# Side-chain replacements in a nanobody against a Fibrobacter XRE-family regulator

The target is a DNA-binding transcriptional regulator with an XRE-family helix-turn-helix domain, from an unclassified Fibrobacter. The site comprises two helical stretches and the loop that follows the second. All structures and binding outcomes described here are computed, not measured in the laboratory.

Target sequence: MVYKEHVLKKVMRHIFLSRRQDKGLTQNGLSEISNITRQFISQVESGKRQPSVQTLCNLATAYGLSISELFLEIDTLYSQFDEGPGPENHP

Starting nanobody (VHH) sequence: DVQLVESGGGVVQPGGSLRLSCVASGYLSASHVLGWYRQAPGKEREKVAHIARYLDAEYADSAKGRFTISRDESKNTVYLQMNSLRPEDTAAYYCRALDVRRNVDYWGQGTLVTVSS

Here is the predicted structure of the unmutated complex.
């Protein structure tokens, strides 16, 4: 099984948004507690960037999680939203 | 904990429509995945559709183009609109809430849909 980049981007976007919303934080607020720049948070939350392992570690630390707990969330979401092959269509 | 209560099942002729509702009580965070599954007699339970707050809905191939999942966040309710029903859609339909942070599911008791010719 190969993890698809476009699915991972959607999953990462969802995790950043949902965790921040649950804590009632702005992007600036998350930036202040996580050592992730607000600009990078915005790029992940718009689906334009994937976080590095270091960024995920910073996120986990900010929320009091182990990296294992964060990766469980990533993998659980991925398994639910991994798109299968679709029919080919023509314009 | 989360409790899920389905409603809207019934008997309908082929080609008909039904709308299933699932009302959630208890705590649902933005990270919960909400969905509908079904199990016909003698078959394995299968995904029909699911949705999360920040992700587009996904459908099983058997449901695409005929079924629509939607969510009313103000009522903590998820719906399944089922159109163009066929006898093979006959099943018990179950609402699911998945807490992705704990990898824990909650299930409703199910609502029966019978499509009879």
């Amino acid at each position: 099984m190969v993890y698809k980049e476009h699915v991972l981007k959607k999953v990462m976007r969802h995790i950043f948004l949902s965790r921040r919303q649950d804590k009632g934080l702005t992007q600036n607020g998350l930036s202040e507690i996580s050592n992730i720049t607000r600009q990078f948070i915005s790029q992940v939350e718009s689906g334009k960037r994937q976080p590095s392992v270091q960024t995920l570690c910073n996120l986990a630390t900010a929320y009091g999680l182990s990296i294992s707990e964060l990766f469980l969330e990533i993998d659980t979401l991925y398994s639910q939203f991994d798109e299968g092959p679709g029919p080919e269509n023509h314009p | 904990d989360v409790q899920l209560v389905e409603s809207g099942g019934g008997v309908v002729q082929p080609g008909g429509s039904l709308r299933l509702s699932c009302v959630a009580s208890g705590y649902l965070s933005a990270s919960h995945v909400l969905g509908w599954y079904r199990q016909a007699p003698g078959k394995e339970r299968e995904k029909v559709a699911h949705i999360a707050r920040y992700l587009d809905a996904e459908y099983a191939d058997s449901a695409k183009g005929r079924f629509t999942i939607s969510r009313d966040e103000s009522k903590n309710t998820v719906y399944l609109q089922m159109n163009s029903l066929r006898p093979e859609d006959t099943a018990a339909y179950y609402c699911r809430a998945l807490d992705v942070r704990r990898n824990v599911d909650y299930w409703g008791q199910g609502t029966l849909v019978t499509v009879s010719s």

Numbering is sequential along each chain, not by an antibody scheme, and "position" always refers to the binder. Initially, CDR2 lies against target K10 to Q21 and F81, CDR1 touches S18 and F81, and CDR3 reaches R19, D22 and E73 to Q80. Each variant is built from and compared with the current lead, at first the starting design.

## A to R at position 52 and D to F at position 56

This binder is predicted to underperform the current lead by a wide margin. Binder A52 rests against target H14 and F81, while binder D56 only grazes F81. The variant cannot be placed reliably. Arginine may be too large for the alanine's space, but the two replacements are not separated.

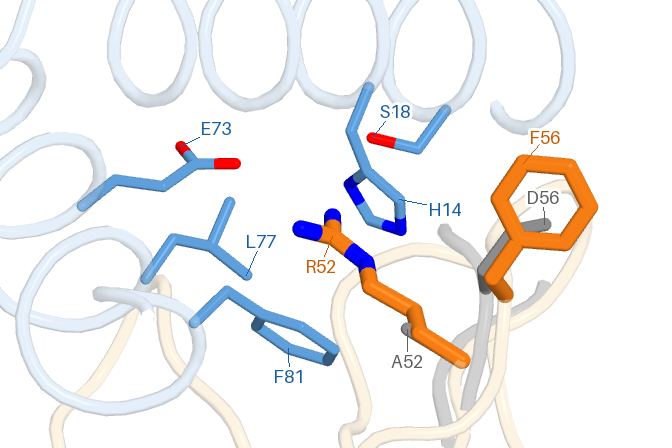
A to R at position 52 and D to F at position 56, overlaid on the lead's pose near target H14 and F81, with old side chains gray, new ones orange and target residues blue. In every panel, a dashed line is a polar contact in that particular model; a bond that most other predictions lack is treated as absent in the text.

## Y to L at position 54

The computed binding call for this replacement is a large loss. Binder Y54 lies across target H14, L17 and S18, and hydrogen-bonds to Q21 and, through a backbone interaction, to R13. Leucine yields no dependable pose. It is hydrophobic too, so the helix face probably favors the breadth of a flat ring.

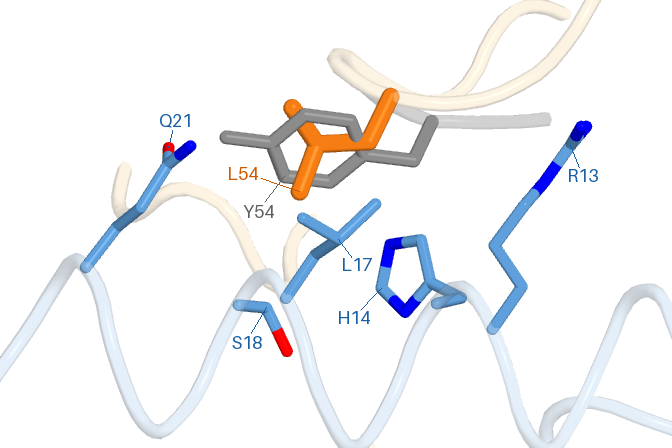
Y to L at position 54, with target R13, H14, L17, S18 and Q21.

## R to E at position 53, Y to L at 54 and L to S at 55

Our model estimates that these replacements sharply diminish binding. In the lead, binder R53 hydrogen-bonds to target Q21, and binder L55 sits against target K10, H14 and F81. No convincing complex emerges. Leucine at 54 is already damaging alone, so little can be inferred about the other two.

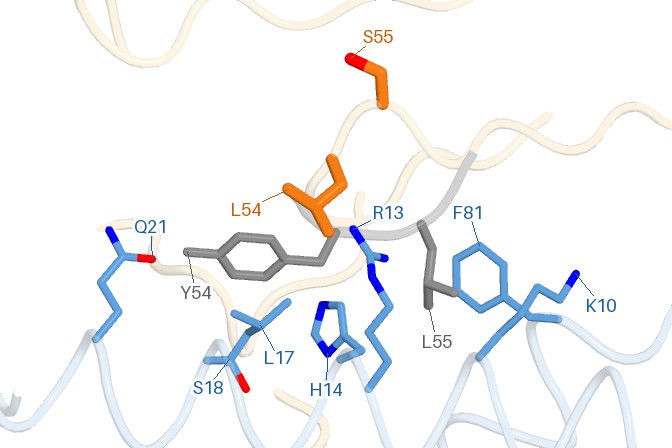
Y to L at position 54 and L to S at 55, overlaid on the lead's pose near target H14, L17 and F81.

## A to T at position 30, H to S at 50 and Y to Q at 54

This binder is expected to underperform the current lead. Binder A30 touches target S18, and binder H50 contacts target Q80 and F81 while hydrogen-bonding to the Q80 backbone. The variant's placement is uncertain. Removing the rings at 50 and 54 plausibly costs packing surface.

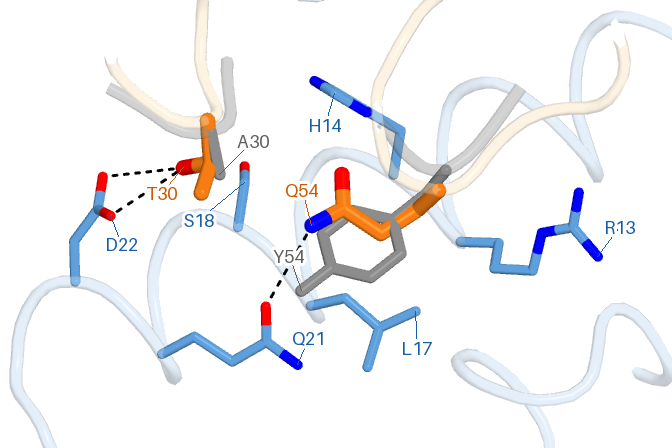
Y to Q at position 54 and A to T at 30, with target H14, L17, S18 and Q21.

## S to R at position 31, L to D at 55 and L to Y at 98

The predicted call for this set is a large loss. Binder S31 lightly brushes target H14, S18 and E73, and binder L98 lies against target Q80. No reliable pose results. Aspartate at 55 would put a charge where leucine covers target F81, a possible cause, although the other replacements may contribute.

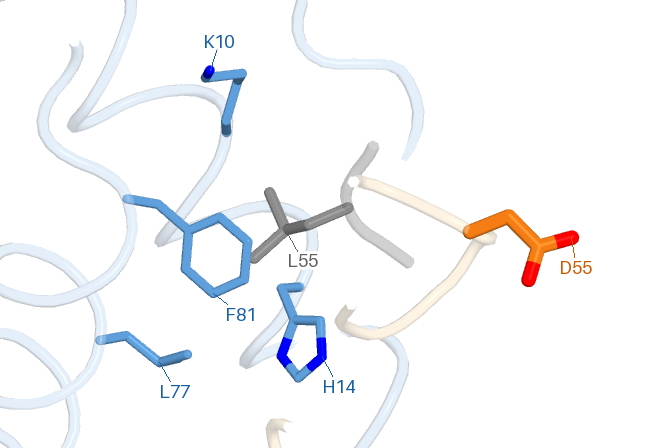
L to D at position 55, overlaid on the lead's pose near target K10, H14, L77 and F81.

## S to A at position 29

Our model estimates that this replacement diminishes binding. Binder S29 has only a glancing contact with target D22, yet removing its hydroxyl leaves the pose uncertain. The contacts do not explain the loss.

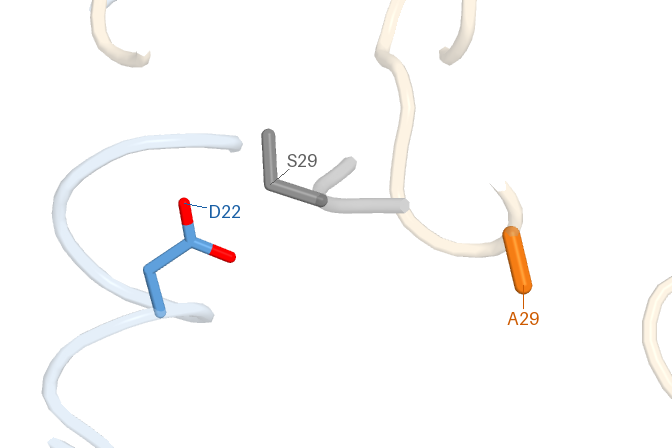
S to A at position 29, overlaid on the lead's pose near target D22.

## V to E at position 100

This binder is predicted to roughly match the current lead. Binder V100 contacts target E73, T76 and L77. Glutamate retains E73 and L77 and hydrogen-bonds to target H14, but brings its negative charge close to E73. The pose shifts, so that binder Y37 gains a hydrogen bond to target Q80 while binder H50 loses its own. These changes may cancel, and the lead is retained.

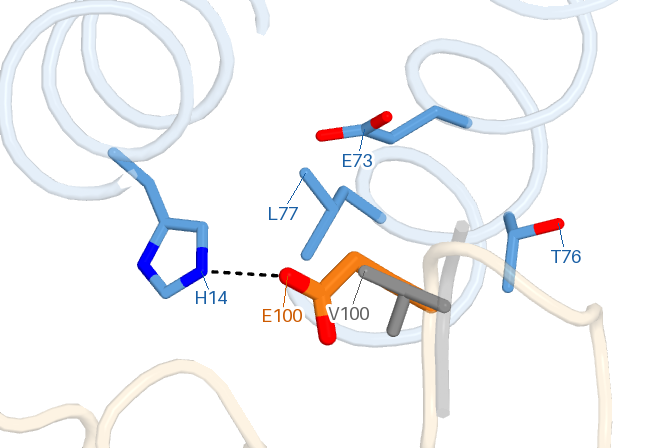
V to E at position 100, with target H14, E73, T76 and L77.

## L to E at position 98

The computed binding call here is a large loss. Leucine packs against target Q80, whereas glutamate gives no trustworthy pose. A carboxylate is costly to shield from water, and this contact probably offers too little in return.

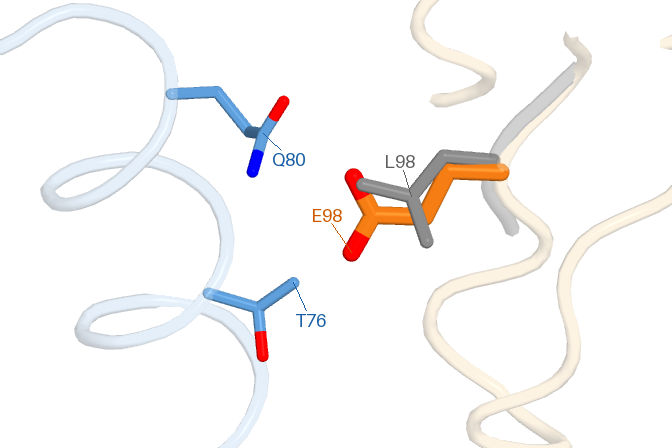
L to E at position 98, overlaid on the lead's pose near target T76 and Q80.

## L to V at position 98

Our model estimates that this replacement boosts binding, and the variant becomes the current lead. Valine preserves the nonpolar contact with target Q80. Elsewhere, binder K47 gains a hydrogen bond to the Q80 backbone and binder Y54 packs against target Q21, while binder H50 and A52 lose some packing. The benefit may come from this resettling, as the local contact does not explain it.

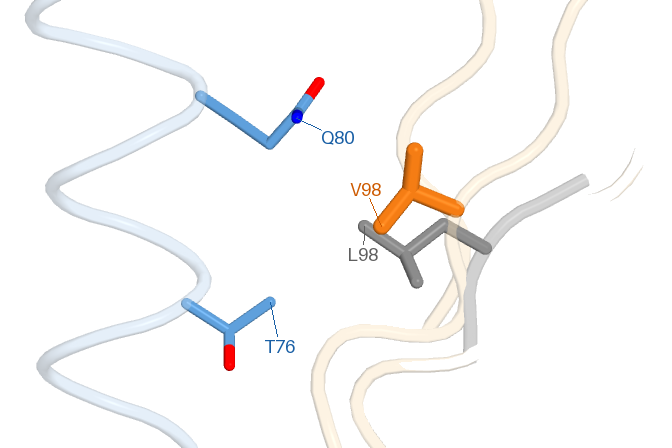
L to V at position 98, with target T76 and Q80.

## L to K at position 55, V to L at 98 and V to T at 100

This binder is predicted to fall far short of the current lead, and it has no well-defined pose. Lysine would add positive charge where binder L55 now contacts target R13, H14 and F81. The variant also undoes the favorable valine at 98 and puts a hydroxyl near target L77, so the cause is unresolved.

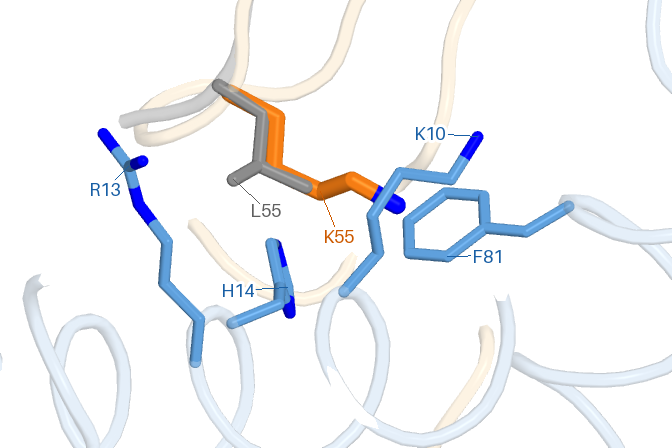
L to K at position 55, overlaid on the lead's pose near target K10, R13, H14 and F81.

## Y to R at position 54, V to G at 100 and R to F at 101

The predicted call for these replacements is a loss. The pose shifts, and arginine at 54 makes no stable target contact. Glycine at 100 gives up valine's packing on target T76 and L77. Phenylalanine at 101 lies against target S18, R19 and D22, but forfeits arginine's salt bridges to D22 and E73. Any of these could matter.

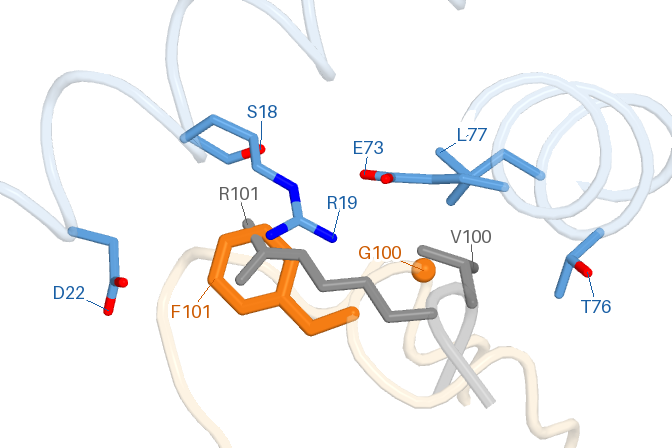
R to F at position 101 and V to G at 100, with target R19, D22, E73 and L77.

## V to I at position 33

Our model estimates that this replacement weakens binding. Valine only skims target L77, Q80 and F81, whereas isoleucine packs against them and against H14. The added contact does not account for the result, and shows that touching more of the target need not help.

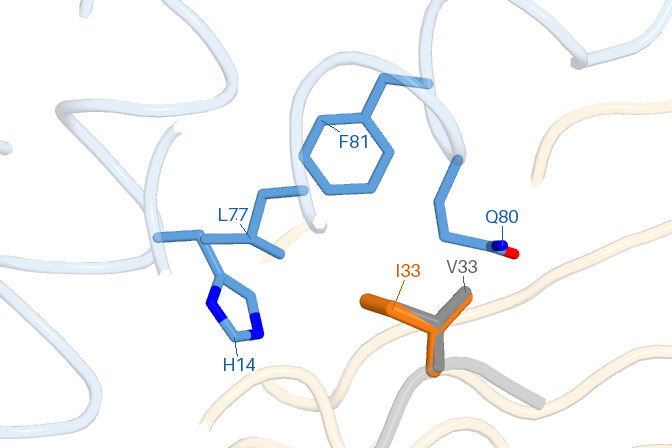
V to I at position 33, with target H14, L77, Q80 and F81.

## V to L at position 98, V to I at 100 and N to G at 103

This binder is expected to underperform the current lead. Leucine at 98 adds contact with target T76, and isoleucine at 100 with target E73, but glycine nearly abandons the contact of binder N103 with T76. That loss, a more flexible CDR3 or the reversal at 98 could outweigh the extra packing.

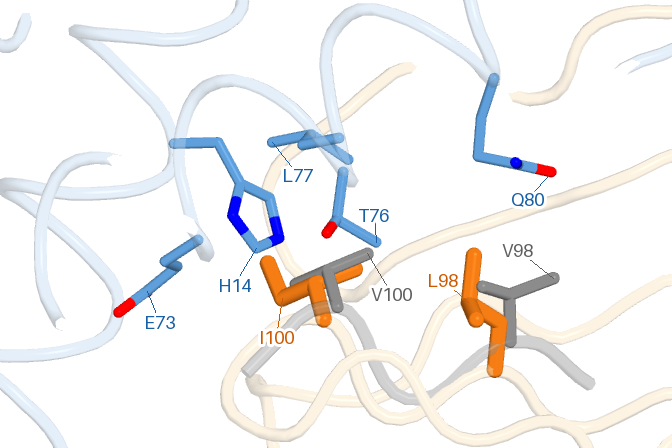
V to I at position 100 and V to L at 98, with target E73, T76, L77 and Q80.

## Y to F at position 54 and V to I at position 100

The computed binding call is a gain, and both replacements pass into the current lead. Phenylalanine keeps tyrosine's contacts with target L17, S18 and Q21, and recovers the H14 packing and R13 backbone hydrogen bond seen at the start. Isoleucine extends to target E73, and binder R53 again hydrogen-bonds to target Q21. The hydroxyl at 54 thus appears dispensable, although neither replacement can be credited alone.

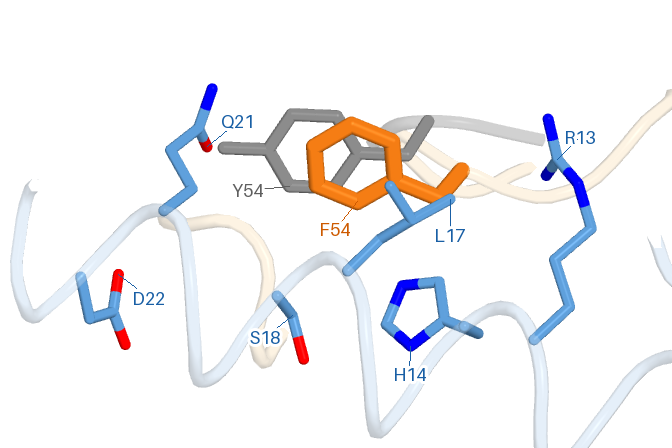
Y to F at position 54, with target R13, H14, L17, S18 and Q21.

## A to R at position 52 and L to I at position 55

Our model estimates that this pair greatly diminishes binding, leaving no credible pose. Binder A52 only grazes target H14, and binder L55 packs against target K10, H14 and F81. Both variants with arginine at 52 fare badly, consistent with crowding, but isoleucine's different branching may also fit poorly.

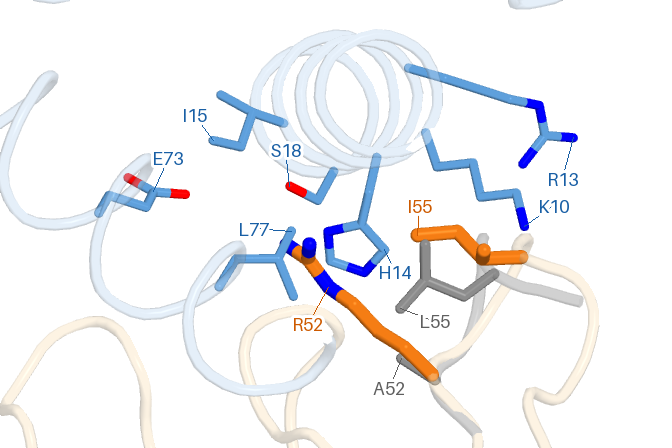
L to I at position 55 and A to R at 52, overlaid on the lead's pose near target K10, R13 and H14.

## V to I at position 33, V to W at 98 and R to W at 101

This binder is predicted to outbind the current lead and replaces it. Isoleucine at 33 adds target F81 to its Q80 contact, and tryptophan at 98 spans target T76 and Q80. Tryptophan at 101 covers target S18, R19, D22 and E73 and hydrogen-bonds to E73. It gives up arginine's salt bridges but removes the like-charge approach to R19.

The pose shifts, and binder E58 trades a salt bridge with target K10 for a hydrogen bond to the target E83 backbone. Broad ring packing may underlie the gain, but it belongs to the set as a whole, particularly as isoleucine at 33 alone was unfavorable in an earlier lead.

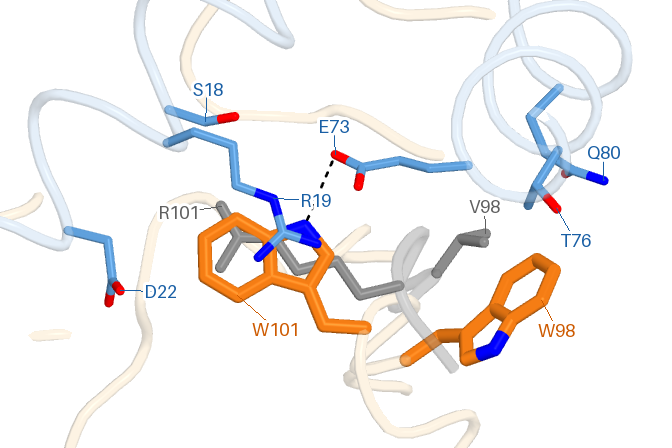
R to W at position 101 and V to W at 98, with target S18, R19, D22, E73, T76 and Q80.

## Final design

The best design carries I33, F54, W98, I100 and W101. It is predicted to bind far better than the starting nanobody, with moderate confidence in the modelled interface.

Final sequence: DVQLVESGGGVVQPGGSLRLSCVASGYLSASHILGWYRQAPGKEREKVAHIARFLDAEYADSAKGRFTISRDESKNTVYLQMNSLRPEDTAAYYCRAWDIWRNVDYWGQGTLVTVSS

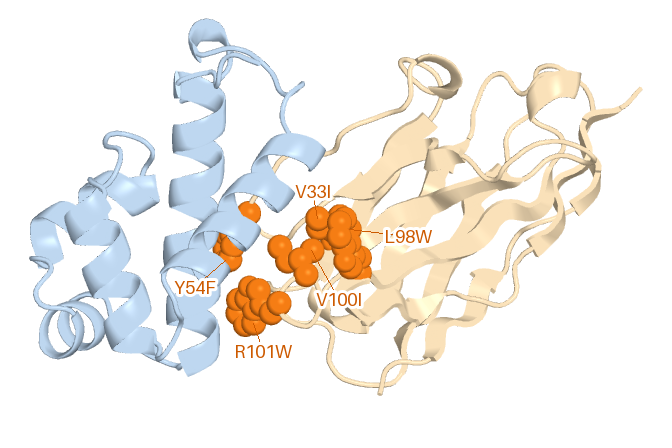
The final complex, with the target pale blue, the binder pale orange and side chains that differ from the start as orange spheres.

## What the target wants from a binder

The predictions favor an aromatic ring at position 54, lying over target H14, L17 and S18. Around target Q80 and F81, the best design keeps H50, a small A52 and L55, with binder R53 hydrogen-bonded to target Q21. Every variant altering these positions fares worse, though always with other replacements present.

In CDR3, the predictions favor a nonpolar side chain against target Q80 at position 98, either valine or, in combination, tryptophan. Position 100 suits valine or isoleucine against target T76 and L77, and tolerates glutamate. Position 101 can meet target D22 and E73 through arginine's salt bridges or, in the best combination, tryptophan's ring and hydrogen bond.

The clearest replacements to avoid are leucine at 54, glutamate at 98, alanine at 29 and isoleucine at 33 on its own. Evidence from combined replacements also argues against arginine at 52, polar or charged residues in place of the ring at 54 or the leucine at 55, and glycine at 100 or 103.